Minibinder design against nematode BolA-like protein 1

Target, BolA-like protein 1 from Rhabditida: MNTSKEGSVARAIHEKLHSFFSPIHLEVVCESYMHNVPKGSEKHFRVQIVSEKFEGCSVIQRHRLVNSCLADELSGHVHALRIDAIPPSKWMGQKTPESPHCRGGGGL

Starting binder: DDDDEEERFLLLMDFFYNEMEIFEILYESGDSNAELAEKLLNIFEYRVRIAAKSNPKEADFIEEIFSIYYRKLKELYEKIKKKQQ

Co-folded model of the target and the binder:
């Protein structure tokens, strides 16, 4: 049974983004499982990140921030990043304009 | 207009993501196609120039990040071309 450190690149990306952006939500997904690359290859990633650091930034500026944070990874092992960088004011719509403190009742 | 520029940028990021996948397929298959890879590389370079012209405030970033991506694609293109020889 092979329990190698799958996702070690994903973990490094996650740690860097978490440290720099202090995100409300962070999801890092390896997409290299497609049939044209070996399983366990960590070259293609999708990132969804929600951070106050994106407030007041254009989409391009948010991408600049993320790509600058991950410059070493992009220069090395990572072939491609798909980035969804969202300010909290635009995420999911759970915040209402009339309520300064909204706690959605979507308990599961 | 700003929405159009952002949409073009996002489409260019998706285009690169897909193009990188295509080049990886071309390299790993025994059926290399350097002509297709060259055409795709030229299209990518052209689209980067258009994106930078369309957004002069962010042109330095657009050119910088896509030069990194262009280098990665170019390296794979050269490998594909060598396998075809």
């Amino acid at each position: 049974m092979n329990t190698s450190k799958e996702g070690s690149v994903a973990r490094a990306i996650h740690e860097k983004l978490h440290s720099f952006f202090s995100p409300i939500h962070l999801e890092v997904v390896c997409e290299s499982y497609m049939h044209n690359v070996p399983k366990g290859s960590e070259k293609h990633f999708r990132v969804q990140i929600v951070s106050e650091k994106f407030e007041g930034c254009s989409v391009i500026q948010r991408h600049r921030l993320v790509n600058s944070c991950l410059a070493d990874e992009l220069s090395g092992h990572v072939h491609a990043l798909r980035i969804d960088a969202i300010p909290p004011s635009k995420w999911m719509g759970q915040k209402t304009p009339e309520s300064p403190h909204c706690r959605g009742g979507g308990g599961l | 207009d700003d929405d159009d520029e952002e949409e073009r940028f996002l489409l260019l990021m998706d285009f690169f993501y897909n193009e990188m996948e295509i080049f990886e397929i071309l390299y790993e298959s025994g059926d290399s196609n350097a002509e297709l890879a060259e055409k795709l590389l030229n299209i990518f370079e052209y689209r980067v120039r258009i994106a930078a012209k369309s957004n002069p405030k962010e042109a330095d970033f657009i050119e910088e990040i896509f030069s990194i991506y262009y280098r990665k694609l170019k390296e794979l293109y050269e490998k594909i071309k060598k396998k075809q020889q």

All structures and effects on binding described here are computed predictions, plausible at best, and none was measured.

1. Tyr46Glu replaced a residue in the binder's second helix that had no stable contact with the target. Affinity was expected to stay about the same. Glutamate made no lasting contact either, and the starting design remained the reference.

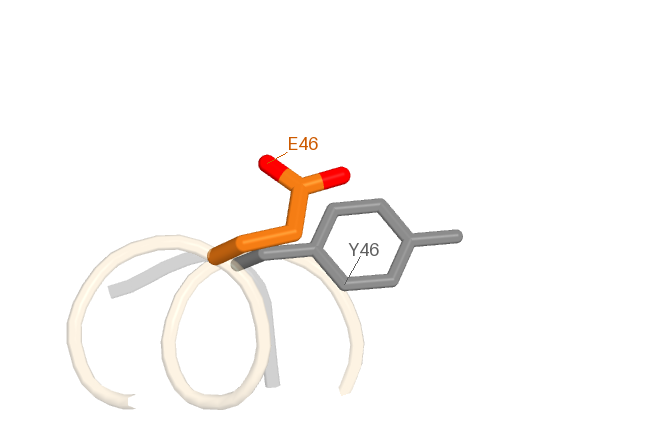
Tyr46Glu, with no target residue near enough to draw; close-ups show the old side chain in gray, the new in orange and target residues in blue. Throughout, dashed lines are the polar contacts of just the one model drawn; some don't hold up in repeat predictions, and the text doesn't count them.

2. Glu6Ile + Lys72Phe altered the first and third helices. Glu6 had touched target Val59 and hydrogen-bonded to its backbone, while Lys72 had bonded to the backbone of target Leu74, Gly76 and Val78. The pair was expected to reduce affinity. Ile6 still touched Val59 and Phe72 lay against target Val78 and His79, but those bonds vanished, and binder Glu24 lost His79. Losing polar anchors probably hurt, though neither replacement was isolated.

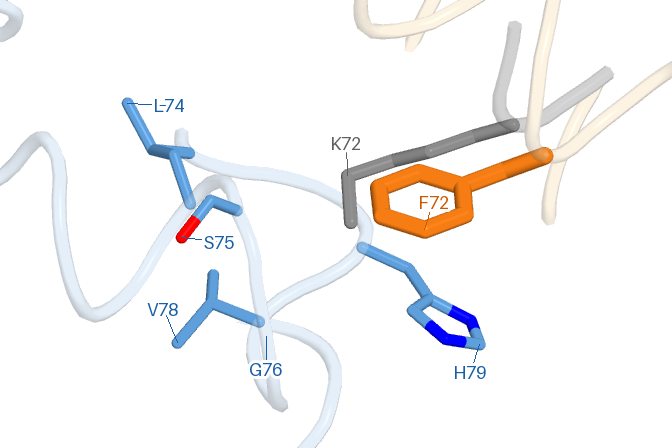
Lys72Phe with target Leu74, Gly76, Val78 and His79.

3. Glu6Asp shortened the side chain bonded to the backbone of target Val59. This was expected to enhance affinity, and the variant became the reference. Asp6 made the same contacts. Val59 begins a target helix, where exposed backbone NH groups suit a carboxylate, and the less flexible aspartate may have met them at lower cost.

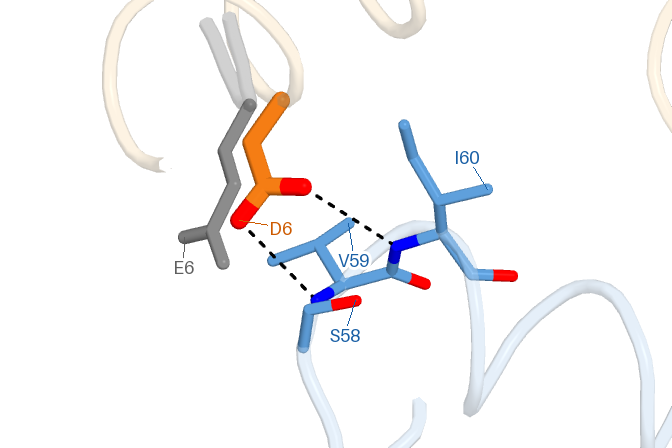
Glu6Asp with target Ser58, Val59 and Ile60.

4. Asp6Trp put a large aromatic ring in place of the carboxylate at target Val59. A large reduction in affinity was expected. The binder could not be placed reliably, so no contacts could be read, but tryptophan presumably failed to supply the hydrogen-bond acceptor this site favored.

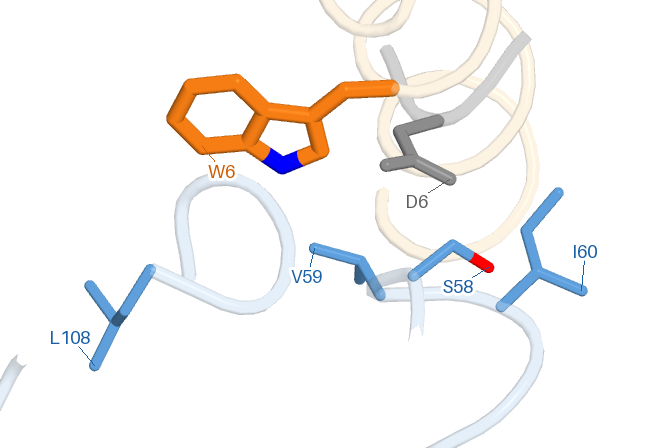
Asp6Trp, overlaid on the reference pose, with target Ser58, Val59, Ile60 and Leu108.

5. Ile25Ala trimmed a first-helix residue with no persistent target contact. The replacement was expected to enhance affinity and was carried forward. Ala25 only grazed target Asn36, but binder Glu21, Glu28 and Phe61 gained contacts with target His35, Asn36 and Asn67, respectively. Removing bulk may have let the loop bearing His35 and Asn36 settle against the helix.

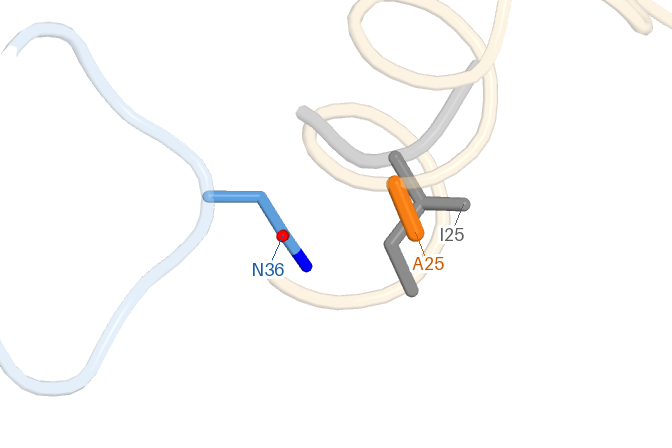
Ile25Ala with target Asn36.

6. Glu24Trp replaced a first-helix residue that touched target Asn36 and Val37 and hydrogen-bonded to target His44 and His79. It was expected to reduce affinity sharply. Trp24 kept only a contact with His79, and binder Asp6, Glu28 and Lys72 also lost interactions. The bulky indole apparently could not bridge the histidines as the carboxylate had.

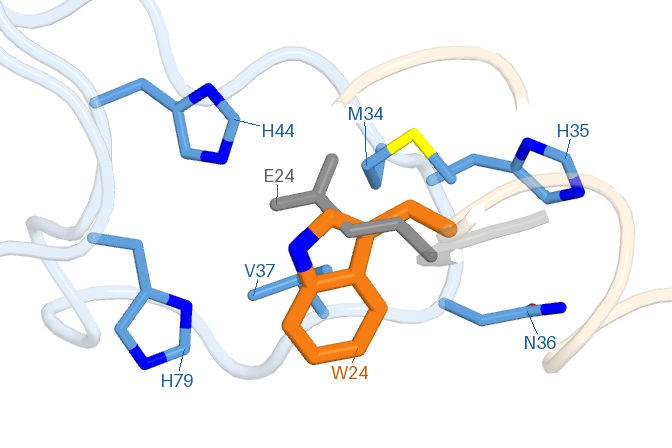
Glu24Trp with target Asn36, Val37, His44 and His79.

7. Asp6Arg reversed the charge of a residue that, in this reference, bonded to the backbone of target Val59 and Ile60. Expected affinity fell steeply. Arg6 touched Val59 without hydrogen-bonding, and binder Tyr17 traded its bond to the backbone of target Leu81 for one to target Glu31. A positive hydrogen-bond donor was probably a poor match for the start of a helix.

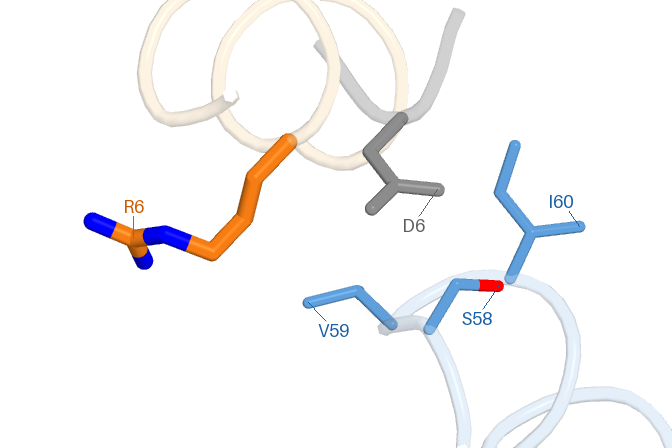
Asp6Arg with target Ser58, Val59 and Ile60.

8. Asp14Asn + Glu21Arg removed two acids from the first helix. Asp14 had no regular partner, whereas Glu21 had hydrogen-bonded to target His35. Together they were expected to reduce affinity. Asn14 made no lasting contact, Arg21 touched His35 without bonding, and binder Asp6 and Tyr17 lost their bonds to target Ile60 and Leu81. Arg21 seemed the likelier cause, although this variant could not separate the two.

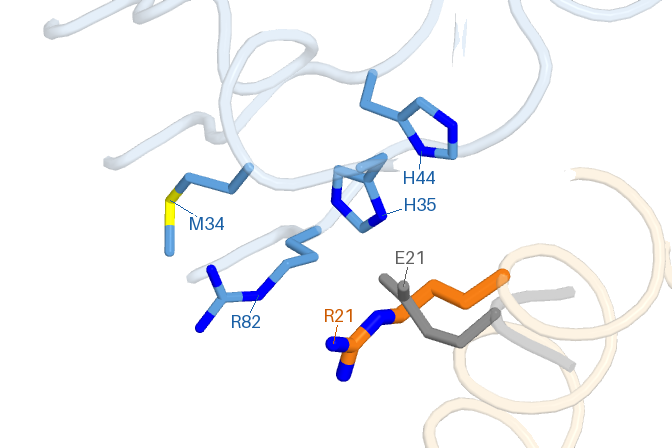
Glu21Arg with target Met34, His35, His44 and Arg82.

9. Glu5Met changed a first-helix residue that only brushed target Ile60. No appreciable change in affinity was expected, and the reference stood. Met5 was just as peripheral, so its hydrophobic side chain probably found little to bury.

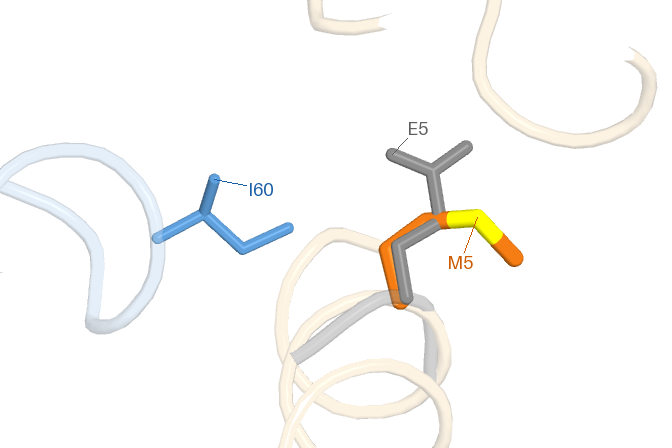
Glu5Met with target Ile60.

10. Glu21Arg + Glu24Trp replaced the acids bonded to target His35 and to target His44 and His79, respectively. The variant was expected to reduce affinity. The binder shifted: Arg21 reached target His44, Cys102 and the backbone of Pro100, Trp24 rested against target Lys43, His44 and His79, and binder Asp6 lost its backbone bonds. The new contacts may explain why the drop was milder than with Glu24Trp alone.

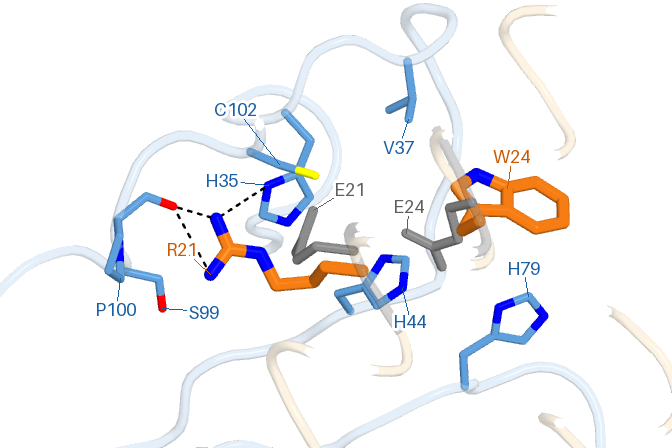
Glu21Arg + Glu24Trp, with the reference overlaid on the variant's pose, near target His35, His44, His79, Pro100 and Cys102.

11. Ile68Asn made a third-helix residue polar where it had lain against target Leu74. Expected affinity was essentially unchanged, and the replacement was not kept. Asn68 skimmed target Leu74 and Ser75, while binder Tyr17 and Tyr69 gained contacts. Binder Asp6 and Tyr17 lost their bonds to the target backbone, and the contacts did not explain why this cost so little.

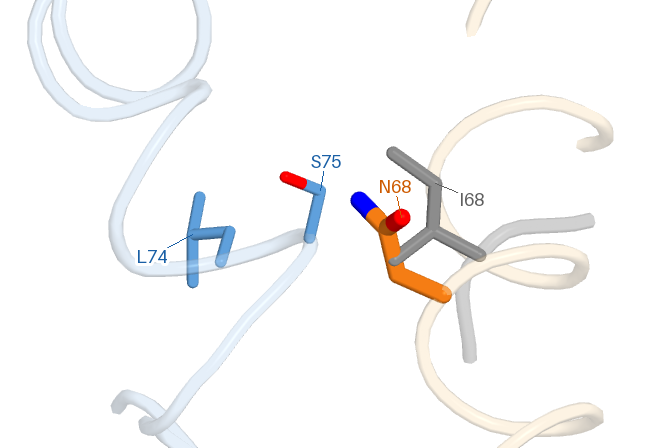
Ile68Asn with target Leu74 and Ser75.

12. Asn18Asp added a negative charge at a first-helix position with no consistent target contact. It was expected to leave affinity much as it was. Asp18 found no partner either, and the reference was retained.

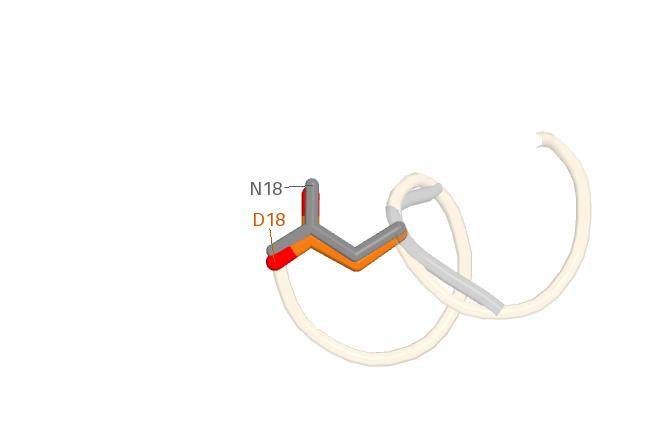
Asn18Asp, with no target residue near enough to draw.

13. Asp6Leu substituted a hydrophobic side chain of similar shape for the acid bonded to target Val59 and Ile60. Affinity was expected to be greatly reduced. No dependable binding arrangement emerged. Since leucine is much smaller than tryptophan, the missing carboxylate seemed a better explanation at this position than bulk alone.

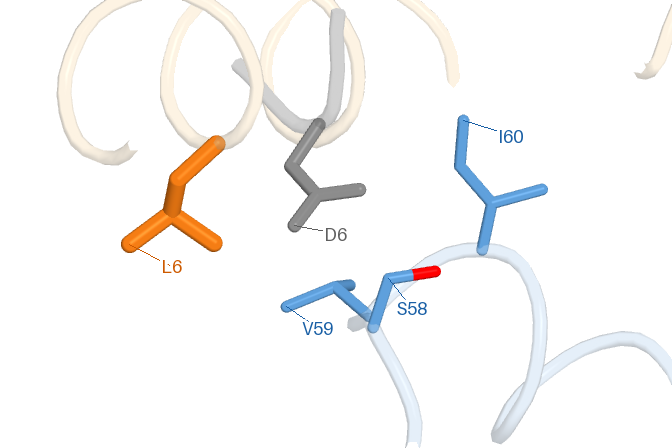
Asp6Leu, overlaid on the reference pose, with target Ser58, Val59 and Ile60.

14. Glu24Trp + Lys79Glu replaced the acid bridging target His44 and His79, along with a third-helix lysine that had no stable target contact. The combination was expected to reduce affinity substantially. Trp24 bonded to His44 but only touched His79 and Val37, binder Glu21 lost its bond to target His35, and binder Glu79 engaged nothing. Glu24Trp had fared similarly alone and probably accounted for the loss.

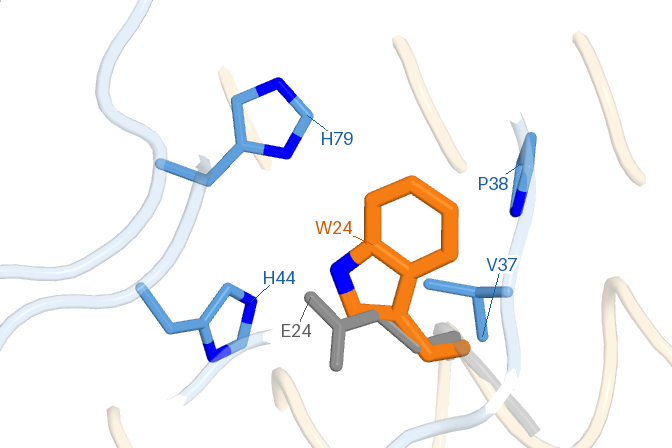
Glu24Trp, with the reference overlaid on the variant's pose, near target Val37, Pro38, His44 and His79.

15. Asp60Ser changed a third-helix residue that formed a salt bridge with target Arg64. A reduction in affinity was expected. Ser60 had no lasting contact, binder Phe61 lost target His63 and Asn67, and binder Glu24 lost its packing with target His79. The charge pair may have helped seat the third helix.

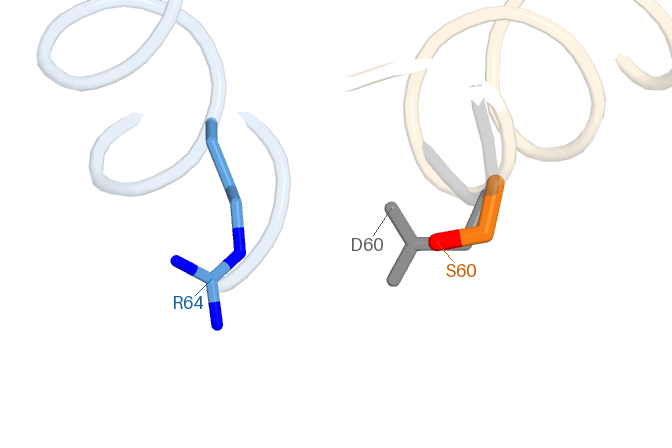
Asp60Ser with target Arg64.

16. Glu21Asp + Glu28Val changed first-helix residues that had bonded to target His35 and touched target Asn36, respectively. The pair was expected to enhance affinity and became the reference. Asp21 kept the hydrogen bond, and Val28 kept the Asn36 contact. Shorter side chains may have fitted this loop better, but the contacts offered no clear reason, and neither replacement could be credited alone.

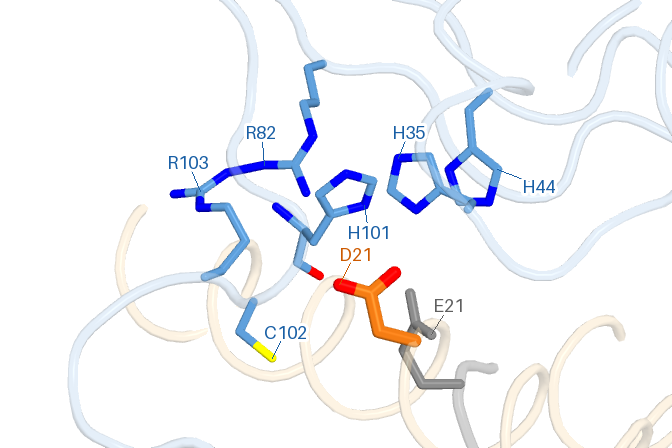
Glu21Asp with target His35, His44 and Arg82.

17. Glu24Trp was applied to the new reference, where Glu24 still bonded to target His44 and His79. It was expected to reduce affinity severely. Trp24 touched target Val37 and His79 without hydrogen bonds, and binder Lys72 lost its bond to target Gly76. A new salt bridge between binder Asp14 and target Arg82 apparently could not make up for the lost histidine bridge.

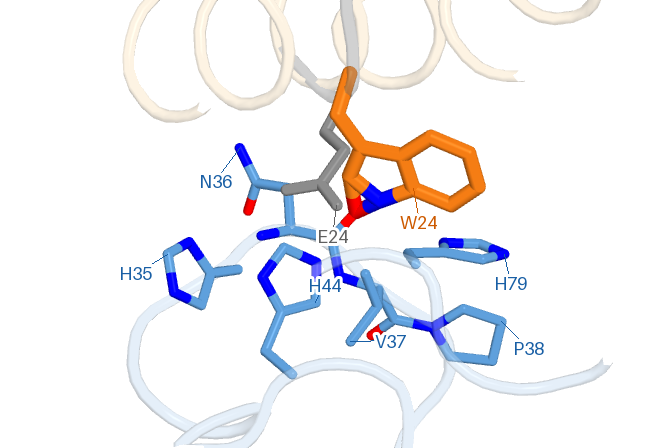
Glu24Trp with target Asn36, Val37, His44 and His79.

18. Asp14Asn neutralized a first-helix residue with no steady partner in the reference. Its expected effect on affinity was negligible, and it was not adopted. Asn14 also lacked lasting contacts, which supported Arg21 as the cause of the loss in variant 8, albeit on a different reference.

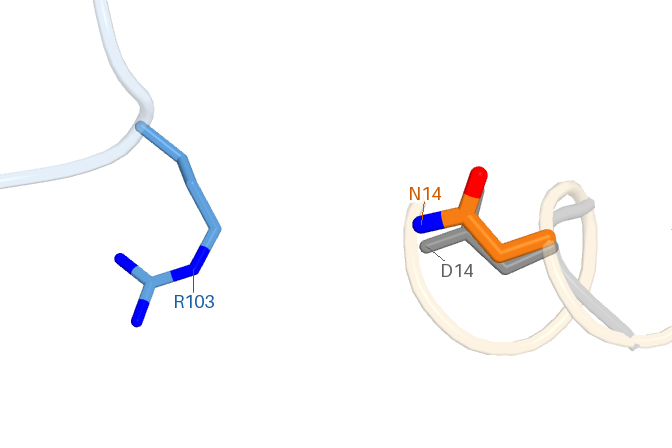
Asp14Asn with target Arg103.

The best design was variant 16, carrying Glu6Asp + Glu21Asp + Ile25Ala + Glu28Val. It had a confidently modelled interface and was expected to bind far more tightly than the starting design.

Final binder: DDDDEDERFLLLMDFFYNEMDIFEALYVSGDSNAELAEKLLNIFEYRVRIAAKSNPKEADFIEEIFSIYYRKLKELYEKIKKKQQ

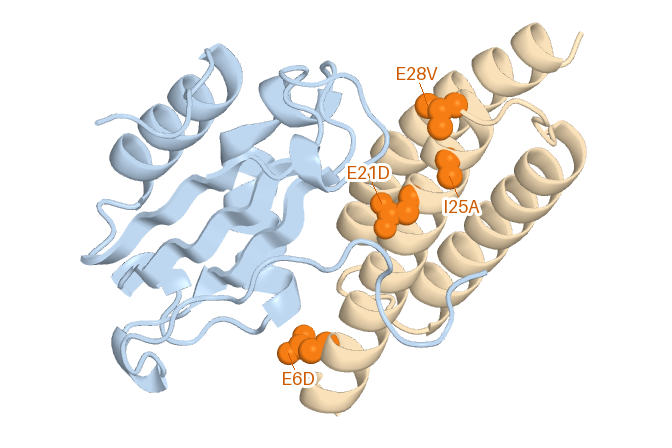
The final complex, with the target in pale blue, the binder in pale orange and side chains that differ from the start as orange spheres.

The predictions favored a binder with well-placed acids: aspartate at position 6 for the backbone of target Val59 and Ile60, Glu24 between target His44 and His79, and Asp60 opposite target Arg64. Along the target's His35 and Asn36 loop, they favored alanine at binder position 25 and, as a pair, Asp21 and Val28. Lys72 supplied a donor to the backbone of target Leu74, Gly76 and Val78, though it was never replaced alone.

The remaining modelled contacts were not tested by replacement. Binder Phe9, Leu10, Phe61 and Ile65 covered the target helix from Val59 to Asn67, with binder Glu58 also pairing with Arg64. Binder Phe16, Tyr17 and Met20 covered target His79 to Arg82, and binder Tyr69 met target Leu74.

The predictions disfavored hydrophobic or positive side chains at binder position 6, tryptophan at 24, loss of the charge at 60 and probably arginine at 21. The replacements tried at 5, 14, 18, 46 and 68 made little predicted difference.